Researcher: The target is a fibrillarin-like rRNA/tRNA 2'-O-methyltransferase, with this sequence: MSEVITVKQTNMENIYECEFNDGSFRLCTRNLVPNFNVYGERLIKYEGVEYREWNAFRSKLAGAILKGLKTNPIRKGTKVLYLGAASGTTISHVSDIIELNGKAYGVEFSPRVVRELLLVAQRRPNIFPLLADARFPQSYKSVVENVDVLYVDIAQPDQTDIAIYNAKFFLKVNGDMLLVIKARSIDVTKDPKEIYKTEVEKLENSNFETIQIINLDPYDKDHAIVLSKYKG

The starting design is a 76-residue minibinder: GKYSKYLKKFGRKLVKKYGVSKKDVQQIVKNVASVFDDDPDIDIDDEDDGEDTNDEDTQLMLFSLKKLEQLVIDAR

Backbone model:
């Protein structure tokens, strides 16, 4: 196992870069809950602070940062509505970044997945797991406040339409959306680049301004993430 | 169901203390019941039923209710 040499702050609040003695670099976040990992990730102690290694092959947000995301809208105190939180990998790093004054609402369709997220939330008070179908934001409107960031990572052909609809309910005007486009979930035969273009046009026609489009290869083949700003 | 007593009491609290509509409360309660493999067909106006329990699943369910209550407060 390689040993850590340094941990340095990136240009993104609460996101760090760990350098190891084999010459490799990995992202990390400062651990909100020292001595506990979430998905078996390495815990790194450096100069009296504990960090969690952030695996870009398991987290699309980490992949986006390594692929050149210029600004991260998820910062200290951010309120995030997270569609498709899964077993909690990425949302647990969001929990580290936003700290205790932020909130991460983790929406999942599967009761089993929500139960797993509840176990994560027991140690991480800023994670709020919600069992719901993201197609019907009405069903969770009474428990979700207006948010600063909408993060969408769902495997549906109409993923962009679902994201836009949730934004109308919950995303503040001038809030940001991070949309993972899963090209294979939309169309298995078209060039992913054409699929990304089409989905971005849907956003632009729905009062979003595109800030950045990031191809997630090699971390996630045929995936992209779009950072956009909601203009209401 | 196993948790119906806790869920009915919680739902009535949301209506009475925070003014959440009965329709929204019924949905919240149904979702919690589904997470814990309990009967989702719960009417908060029915009399309490079920037994008190204190196992680890009950503690997790009560934890989820506490978090949901905070979200209701924060969303007002």
């Amino acid at each position: 196992m390689s040993e850590v040499i340094t941990v340095k702050q990136t240009n993104m609040e609460n996101i760090y870069e760990c350098e190891f003695n084999d010459g490799s670099f990995r992202l990390c976040t400062r651990n909100l809950v020292p001595n506990f990992n979430v998905y078996g990730e390495r815990l790194i102690k450096y100069e009296g602070v504990e960090y969690r290694e952030w695996n870009a092959f398991r987290s699309k947000l980490a992949g986006a940062i390594l692929k050149g995301l210029k600004t991260n809208p998820i910062r200290k105190g951010t309120k995030v509505l997270y569609l498709g939180a899964a077993s909690g990998t990425t949302i647990s790093h969001v929990s580290d970044i936003i700290e205790l004054n932020g909130k991460a609402y983790g929406v999942e369709f599967s009761p089993r997945v929500v139960r797993e997220l509840l176990l994560v939330a027991q140690r991480r008070p800023n994670i709020f797991p919600l069992l719901a179908d993201a197609r019907f934001p009405q069903s969770y409107k009474s428990v979700v406040e207006n948010v600063d960031v909408l993060y969408v990572d769902i495997a549906q052909p109409d993923q962009t339409d679902i994201a836009i609809y949730n934004a109308k309910f919950f995303l503040k005007v001038n809030g940001d959306m991070l949309l993972v486009i899963k090209a294979r979930s939309i169309d298995v035969t078209k060039d992913p680049k054409e699929i990304y273009k089409t989905e971005v046009e849907k956003l632009e026609n729905s009062n979003f301004e595109t800030i950045q489009i990031i191809n997630l290869d090699p971390y996630d083949k045929d995936h992209a993430i779009v950072l956009s700003k909601y203009k209401g | 169901g196993k948790y119906s007593k806790y869920l009915k009491k919680f739902g009535r609290k949301l209506v009475k203390k925070y003014g959440v509509s009965k329709k929204d409360v019924q949905q919240i309660v149904k979702n919690v019941a589904s997470v814990f493999d309990d009967d989702p067909d719960i009417d908060i106006d029915d009399e309490d039923d079920g037994e008190d329990t204190n196992d680890e699943d009950t503690q997790l369910m009560l934890f989820s209710l506490k978090k949901l209550e905070q979200l209701v407060i924060d969303a007002r």

Where does it sit on the target?

Modeller: Its second and third helices cover a largely hydrophobic surface that includes target residues Val114, Leu118, Phe128, Leu131 and Val143, along with the charged Lys103 and Arg115. None of these binders has been made or assayed, so all structures and outcomes are predictions.

Researcher: What does V35I do in helix 2?

Modeller: Predicted affinity rises, and this variant becomes the current lead. Like valine, binder Ile35 rests against target Val114, Arg115 and Leu131, and its extra carbon probably fills that space better. The gain comes even though binder Gln27 loses contact with target Ser139, and binder Ile28 with target Val143.

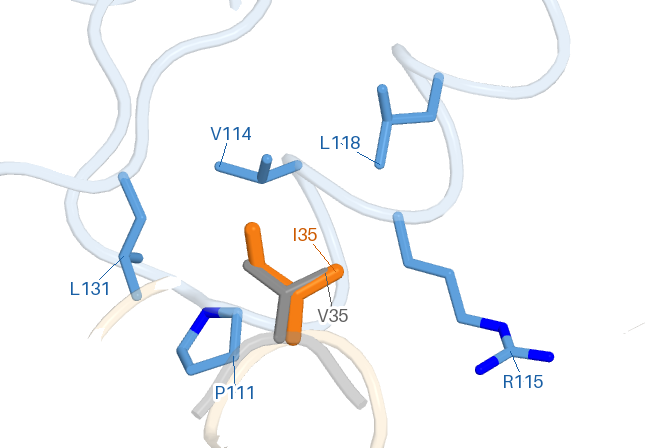
V35I, with the old side chain in gray, the new one in orange, and target Pro111, Val114, Arg115, Leu118 and Leu131 in blue. Here and below, any dashes link polar atoms that lie close in one sampled model; only those that persist from model to model count as bonds in the text.

Researcher: And S64L, in helix 3?

Modeller: It is predicted to be neutral, so serine stays. Either side chain touches target Leu118, but with leucine present, binder Phe36 no longer does. The larger group may simply trade one hydrophobic contact for another.

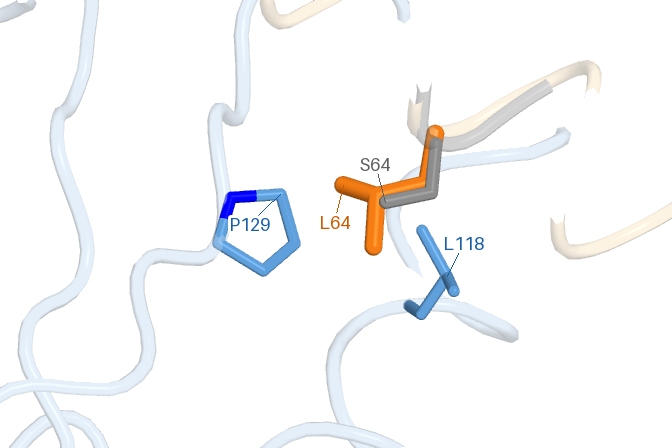
S64L beside target Leu118 and Pro129.

Researcher: How does L60I fare in the same helix?

Modeller: Predicted affinity falls, and leucine is kept. Binder Leu60 lies against target Leu118, Leu119 and Gln122, whereas isoleucine only grazes them. The two are equal in size, so shape is the likely cause: isoleucine branches closer to the backbone and puts less bulk at its tip.

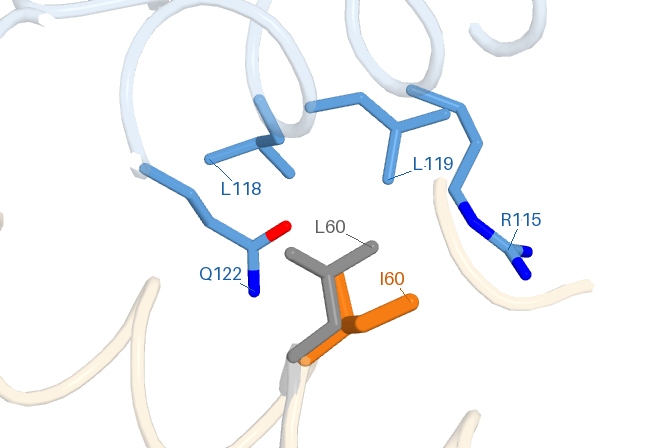
L60I with target Arg115, Leu118, Leu119 and Gln122.

Researcher: What about L71Y, near the end of helix 3?

Modeller: The mutation is predicted to be tolerated, without a gain, and is not carried forward. Binder Leu71 contacts target Tyr105, Phe128 and Val143. Tyrosine gives up Tyr105 but hydrogen-bonds to the backbone of target Pro129, while binder Ile28 regains target Val143. These changes may roughly cancel.

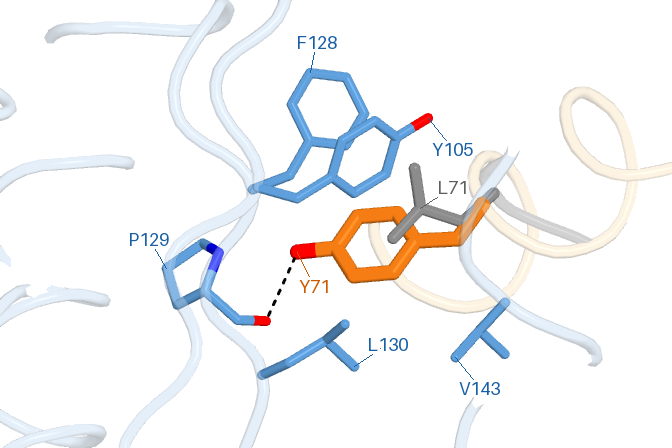
L71Y among target Tyr105, Phe128, Pro129, Leu130 and Val143.

Researcher: What happens with S34I, in helix 2?

Modeller: It is expected to enhance affinity, and joins V35I in the current lead. Binder Ser34 hardly reaches target Pro111 and Leu131, while isoleucine settles against both. A larger, nonpolar side chain plausibly covers this hydrophobic patch better than a short, polar one.

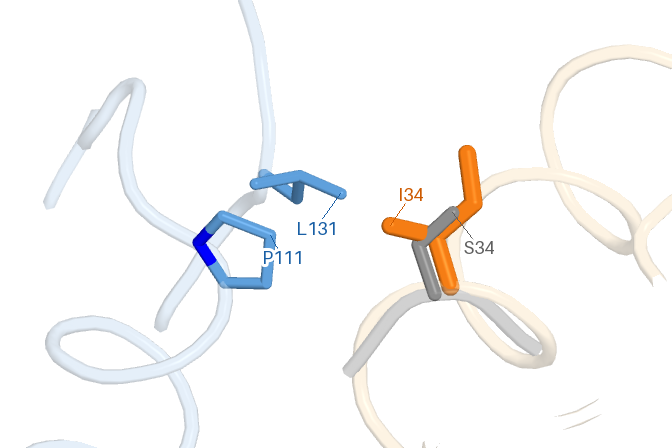
S34I next to target Pro111 and Leu131.

Researcher: Does D41N, in the binder's loop, change anything?

Modeller: Predicted affinity stays about level, and the current lead stands. Neither aspartate nor asparagine makes lasting contact with the target here, which probably explains why removing the charge matters so little.

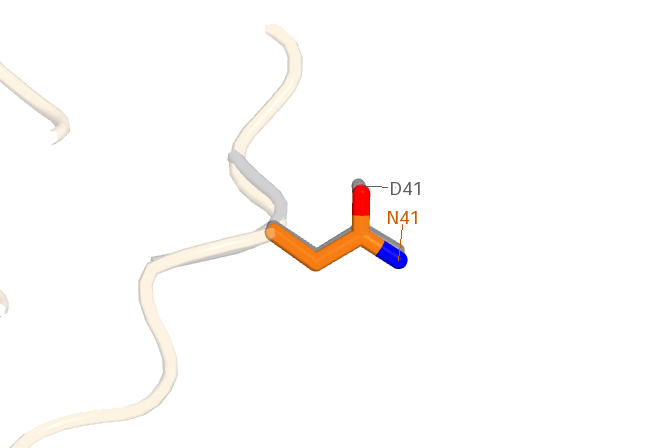
D41N, with no target residue near enough to be drawn.

Researcher: What is the effect of I35D, back in helix 2?

Modeller: It is predicted to be deleterious, so isoleucine remains. Aspartate leaves target Val114, Arg115 and Leu131 for Pro111, and the binder shifts. Binder Ile34 loses its contacts, and new backbone hydrogen bonds from binder Asn31 to target Leu131 and Ser139 do not compensate. Burying a carboxylate is probably too costly in a spot that accommodates valine and isoleucine.

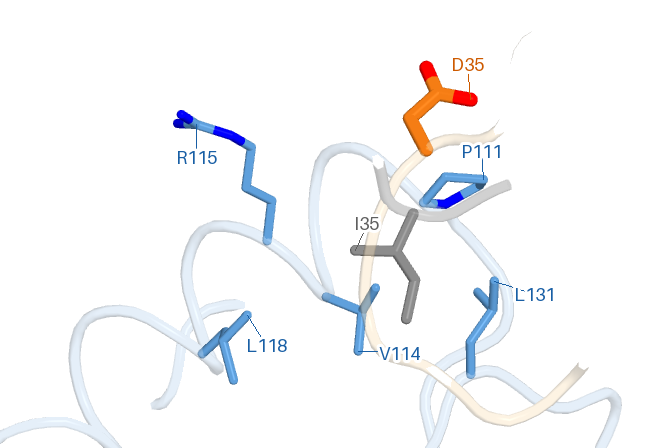
I35D with target Pro111, Val114, Arg115, Leu118 and Leu131.

Researcher: And D57E, in helix 3?

Modeller: This trial is predicted to be neutral, and aspartate stays. Binder Asp57 forms a salt bridge with target Arg115. Glutamate preserves it and also lies along the arginine, but the extra length seems to add little once the charges are paired.

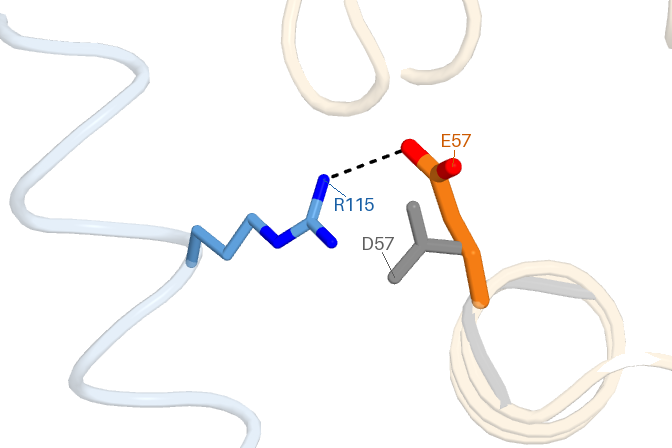
D57E beside target Arg115.

Researcher: How does F63L do, further along that helix?

Modeller: It is predicted to be tolerated, leaving the current lead unchanged. Binder Phe63 touches target Leu118, Ala121 and Gln122, and leucine retains only Gln122. However, binder Lys67 now rests on target Ala121 and hydrogen-bonds to its backbone, which may offset the loss.

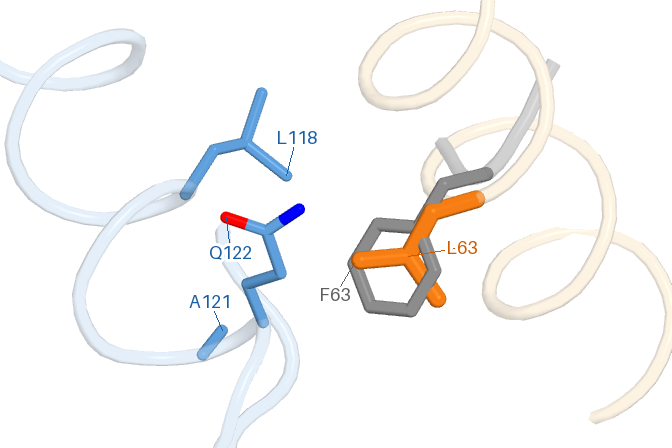
F63L with target Leu118, Ala121 and Gln122.

Researcher: What about F63Y at the same position?

Modeller: That is expected to reduce affinity, so phenylalanine is retained. Tyrosine keeps target Ala121 and Gln122 and adds a hydrogen bond to the Ala121 backbone, but loses target Leu118. Leucine loses Leu118 too, so that alone is not the explanation. Accommodating the polar hydroxyl may carry a cost, and here binder Lys67 gains nothing in return.

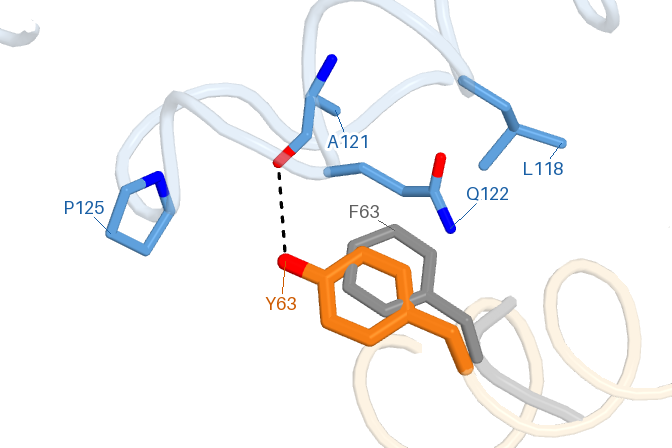
F63Y with target Leu118, Ala121, Gln122 and Pro125.

Researcher: What does N31Y do in helix 2?

Modeller: It is predicted to be damaging and is not kept. Binder Asn31 both touches target Leu131 and hydrogen-bonds to its backbone. Tyrosine keeps the touch without the bond. A compact polar side chain may suit this exposed piece of strand better than a bulky ring.

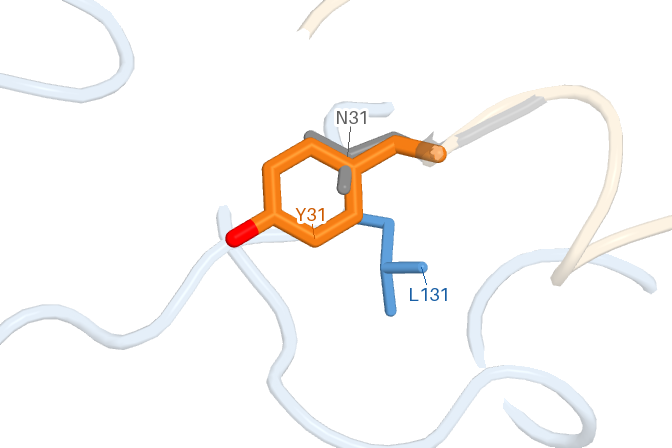
N31Y next to target Leu131.

Researcher: And F36D, in the same helix?

Modeller: Predicted affinity falls sharply, and phenylalanine stays. Binder Phe36 lies against target Arg115 and Leu118, whereas aspartate merely brushes target Arg112. Contacts rearrange elsewhere too: among other changes, binder Asp24 comes away from target Ser142, and binder Ile34 from target Pro111. The ring appears to be a hydrophobic anchor that a small charged group cannot replace.

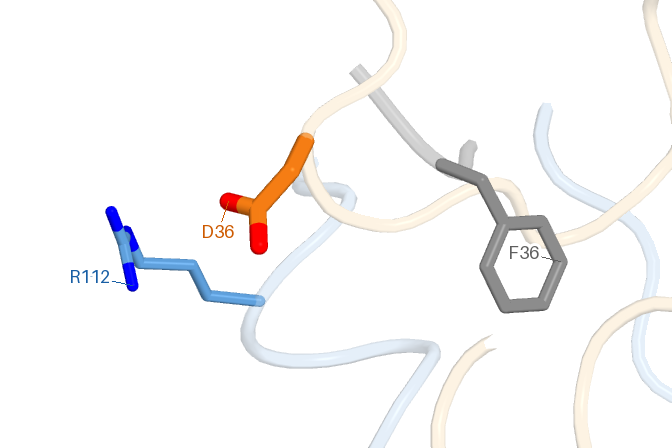
F36D near target Arg112, with the old binder overlaid on the new pose.

Researcher: Returning to binder position 31, how does N31W fare?

Modeller: It is predicted to be deleterious, so asparagine remains. Tryptophan keeps both the contact and the backbone hydrogen bond with target Leu131, and also reaches target Ser139 and Tyr140. The contacts therefore do not explain the result. Taken with tyrosine, it suggests that bulk is unwelcome here even when the bond survives.

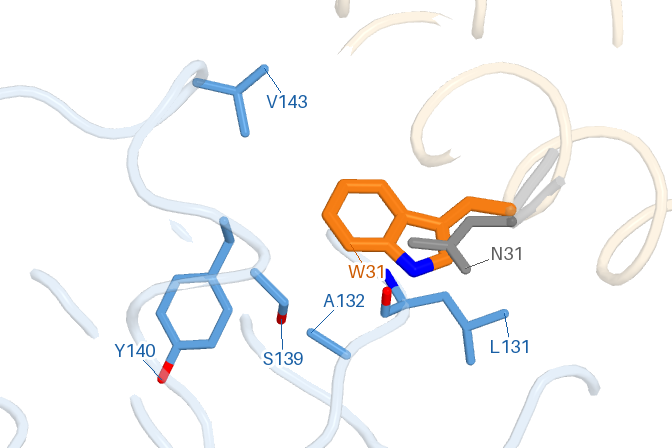
N31W among target Leu131, Ala132, Ser139, Tyr140 and Val143.

Researcher: What happens with L71A, in helix 3?

Modeller: It is predicted to be beneficial, and enters the current lead alongside S34I and V35I. Alanine gives up leucine's contacts with target Tyr105 and Phe128, keeping Val143. Meanwhile, binder Ala75 reaches target Val144, and binder Asp24 gains a hydrogen bond to target Ser142. A small residue may let the helix end settle in a way that neither leucine nor tyrosine allows.

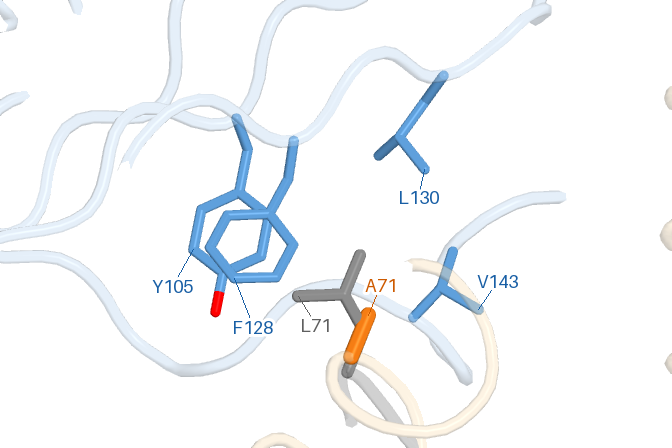
L71A with target Tyr105, Phe128, Leu130 and Val143.

Researcher: What about I34K, in helix 2?

Modeller: Predicted affinity is essentially unchanged, and isoleucine stays. Lysine loses target Pro111 but still lies against target Leu131. Its hydrocarbon stem probably supplies the nonpolar surface that serine lacks, while its charged tip can remain in water.

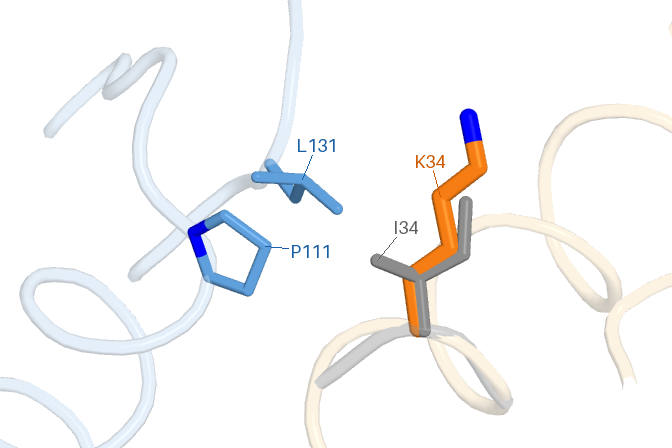
I34K beside target Pro111 and Leu131.

Researcher: And I28L, earlier in that helix?

Modeller: The mutation is predicted to be neutral and is not adopted. Both isomers contact target Val143, suggesting that either shape serves. The hydrogen bond between binder Asp24 and target Ser142 disappears at no evident cost.

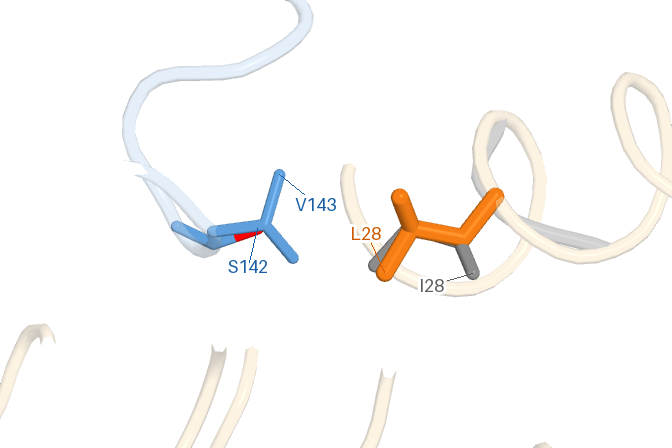
I28L with target Ser142 and Val143.

Researcher: Which design is best overall?

Modeller: The one carrying S34I, V35I and L71A, which has a confidently modelled interface and is predicted to bind far better than the start. Its sequence is: GKYSKYLKKFGRKLVKKYGVSKKDVQQIVKNVAIIFDDDPDIDIDDEDDGEDTNDEDTQLMLFSLKKLEQAVIDAR

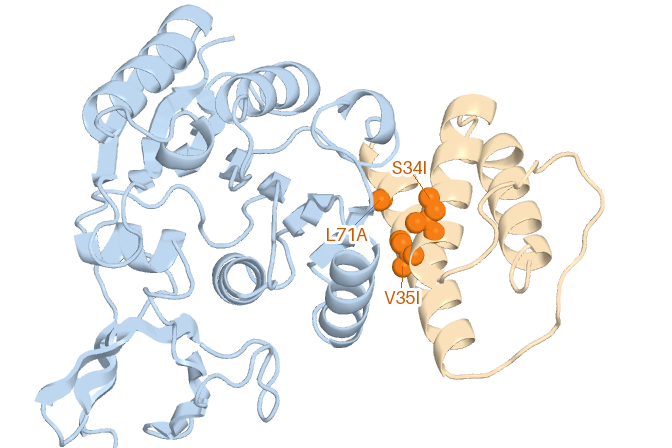
The whole final complex, with the target in pale blue, the binder in pale orange, and side chains that differ from the start as orange spheres.

Researcher: What does this target want from a binder?

Modeller: The predictions favor well-fitted hydrophobic side chains over target Val114, Leu118 and Leu131. On the binder, that means isoleucine at 35, phenylalanine at 36 and leucine at 60, with enough hydrocarbon at 34 to reach target Leu131, from either isoleucine or lysine. Binder position 63 accepts phenylalanine or leucine, 28 accepts isoleucine or leucine, and 71 does best with a small alanine.

Around that core, they favor a compact asparagine at binder position 31, bonded to the target backbone, while either acidic residue at 57 pairs with target Arg115. Extra bulk at binder position 64 brings no predicted gain. The binder changes to avoid are aspartate at 35 or 36, isoleucine at 60, tyrosine at 63, and large aromatic rings at 31, even when they add contacts.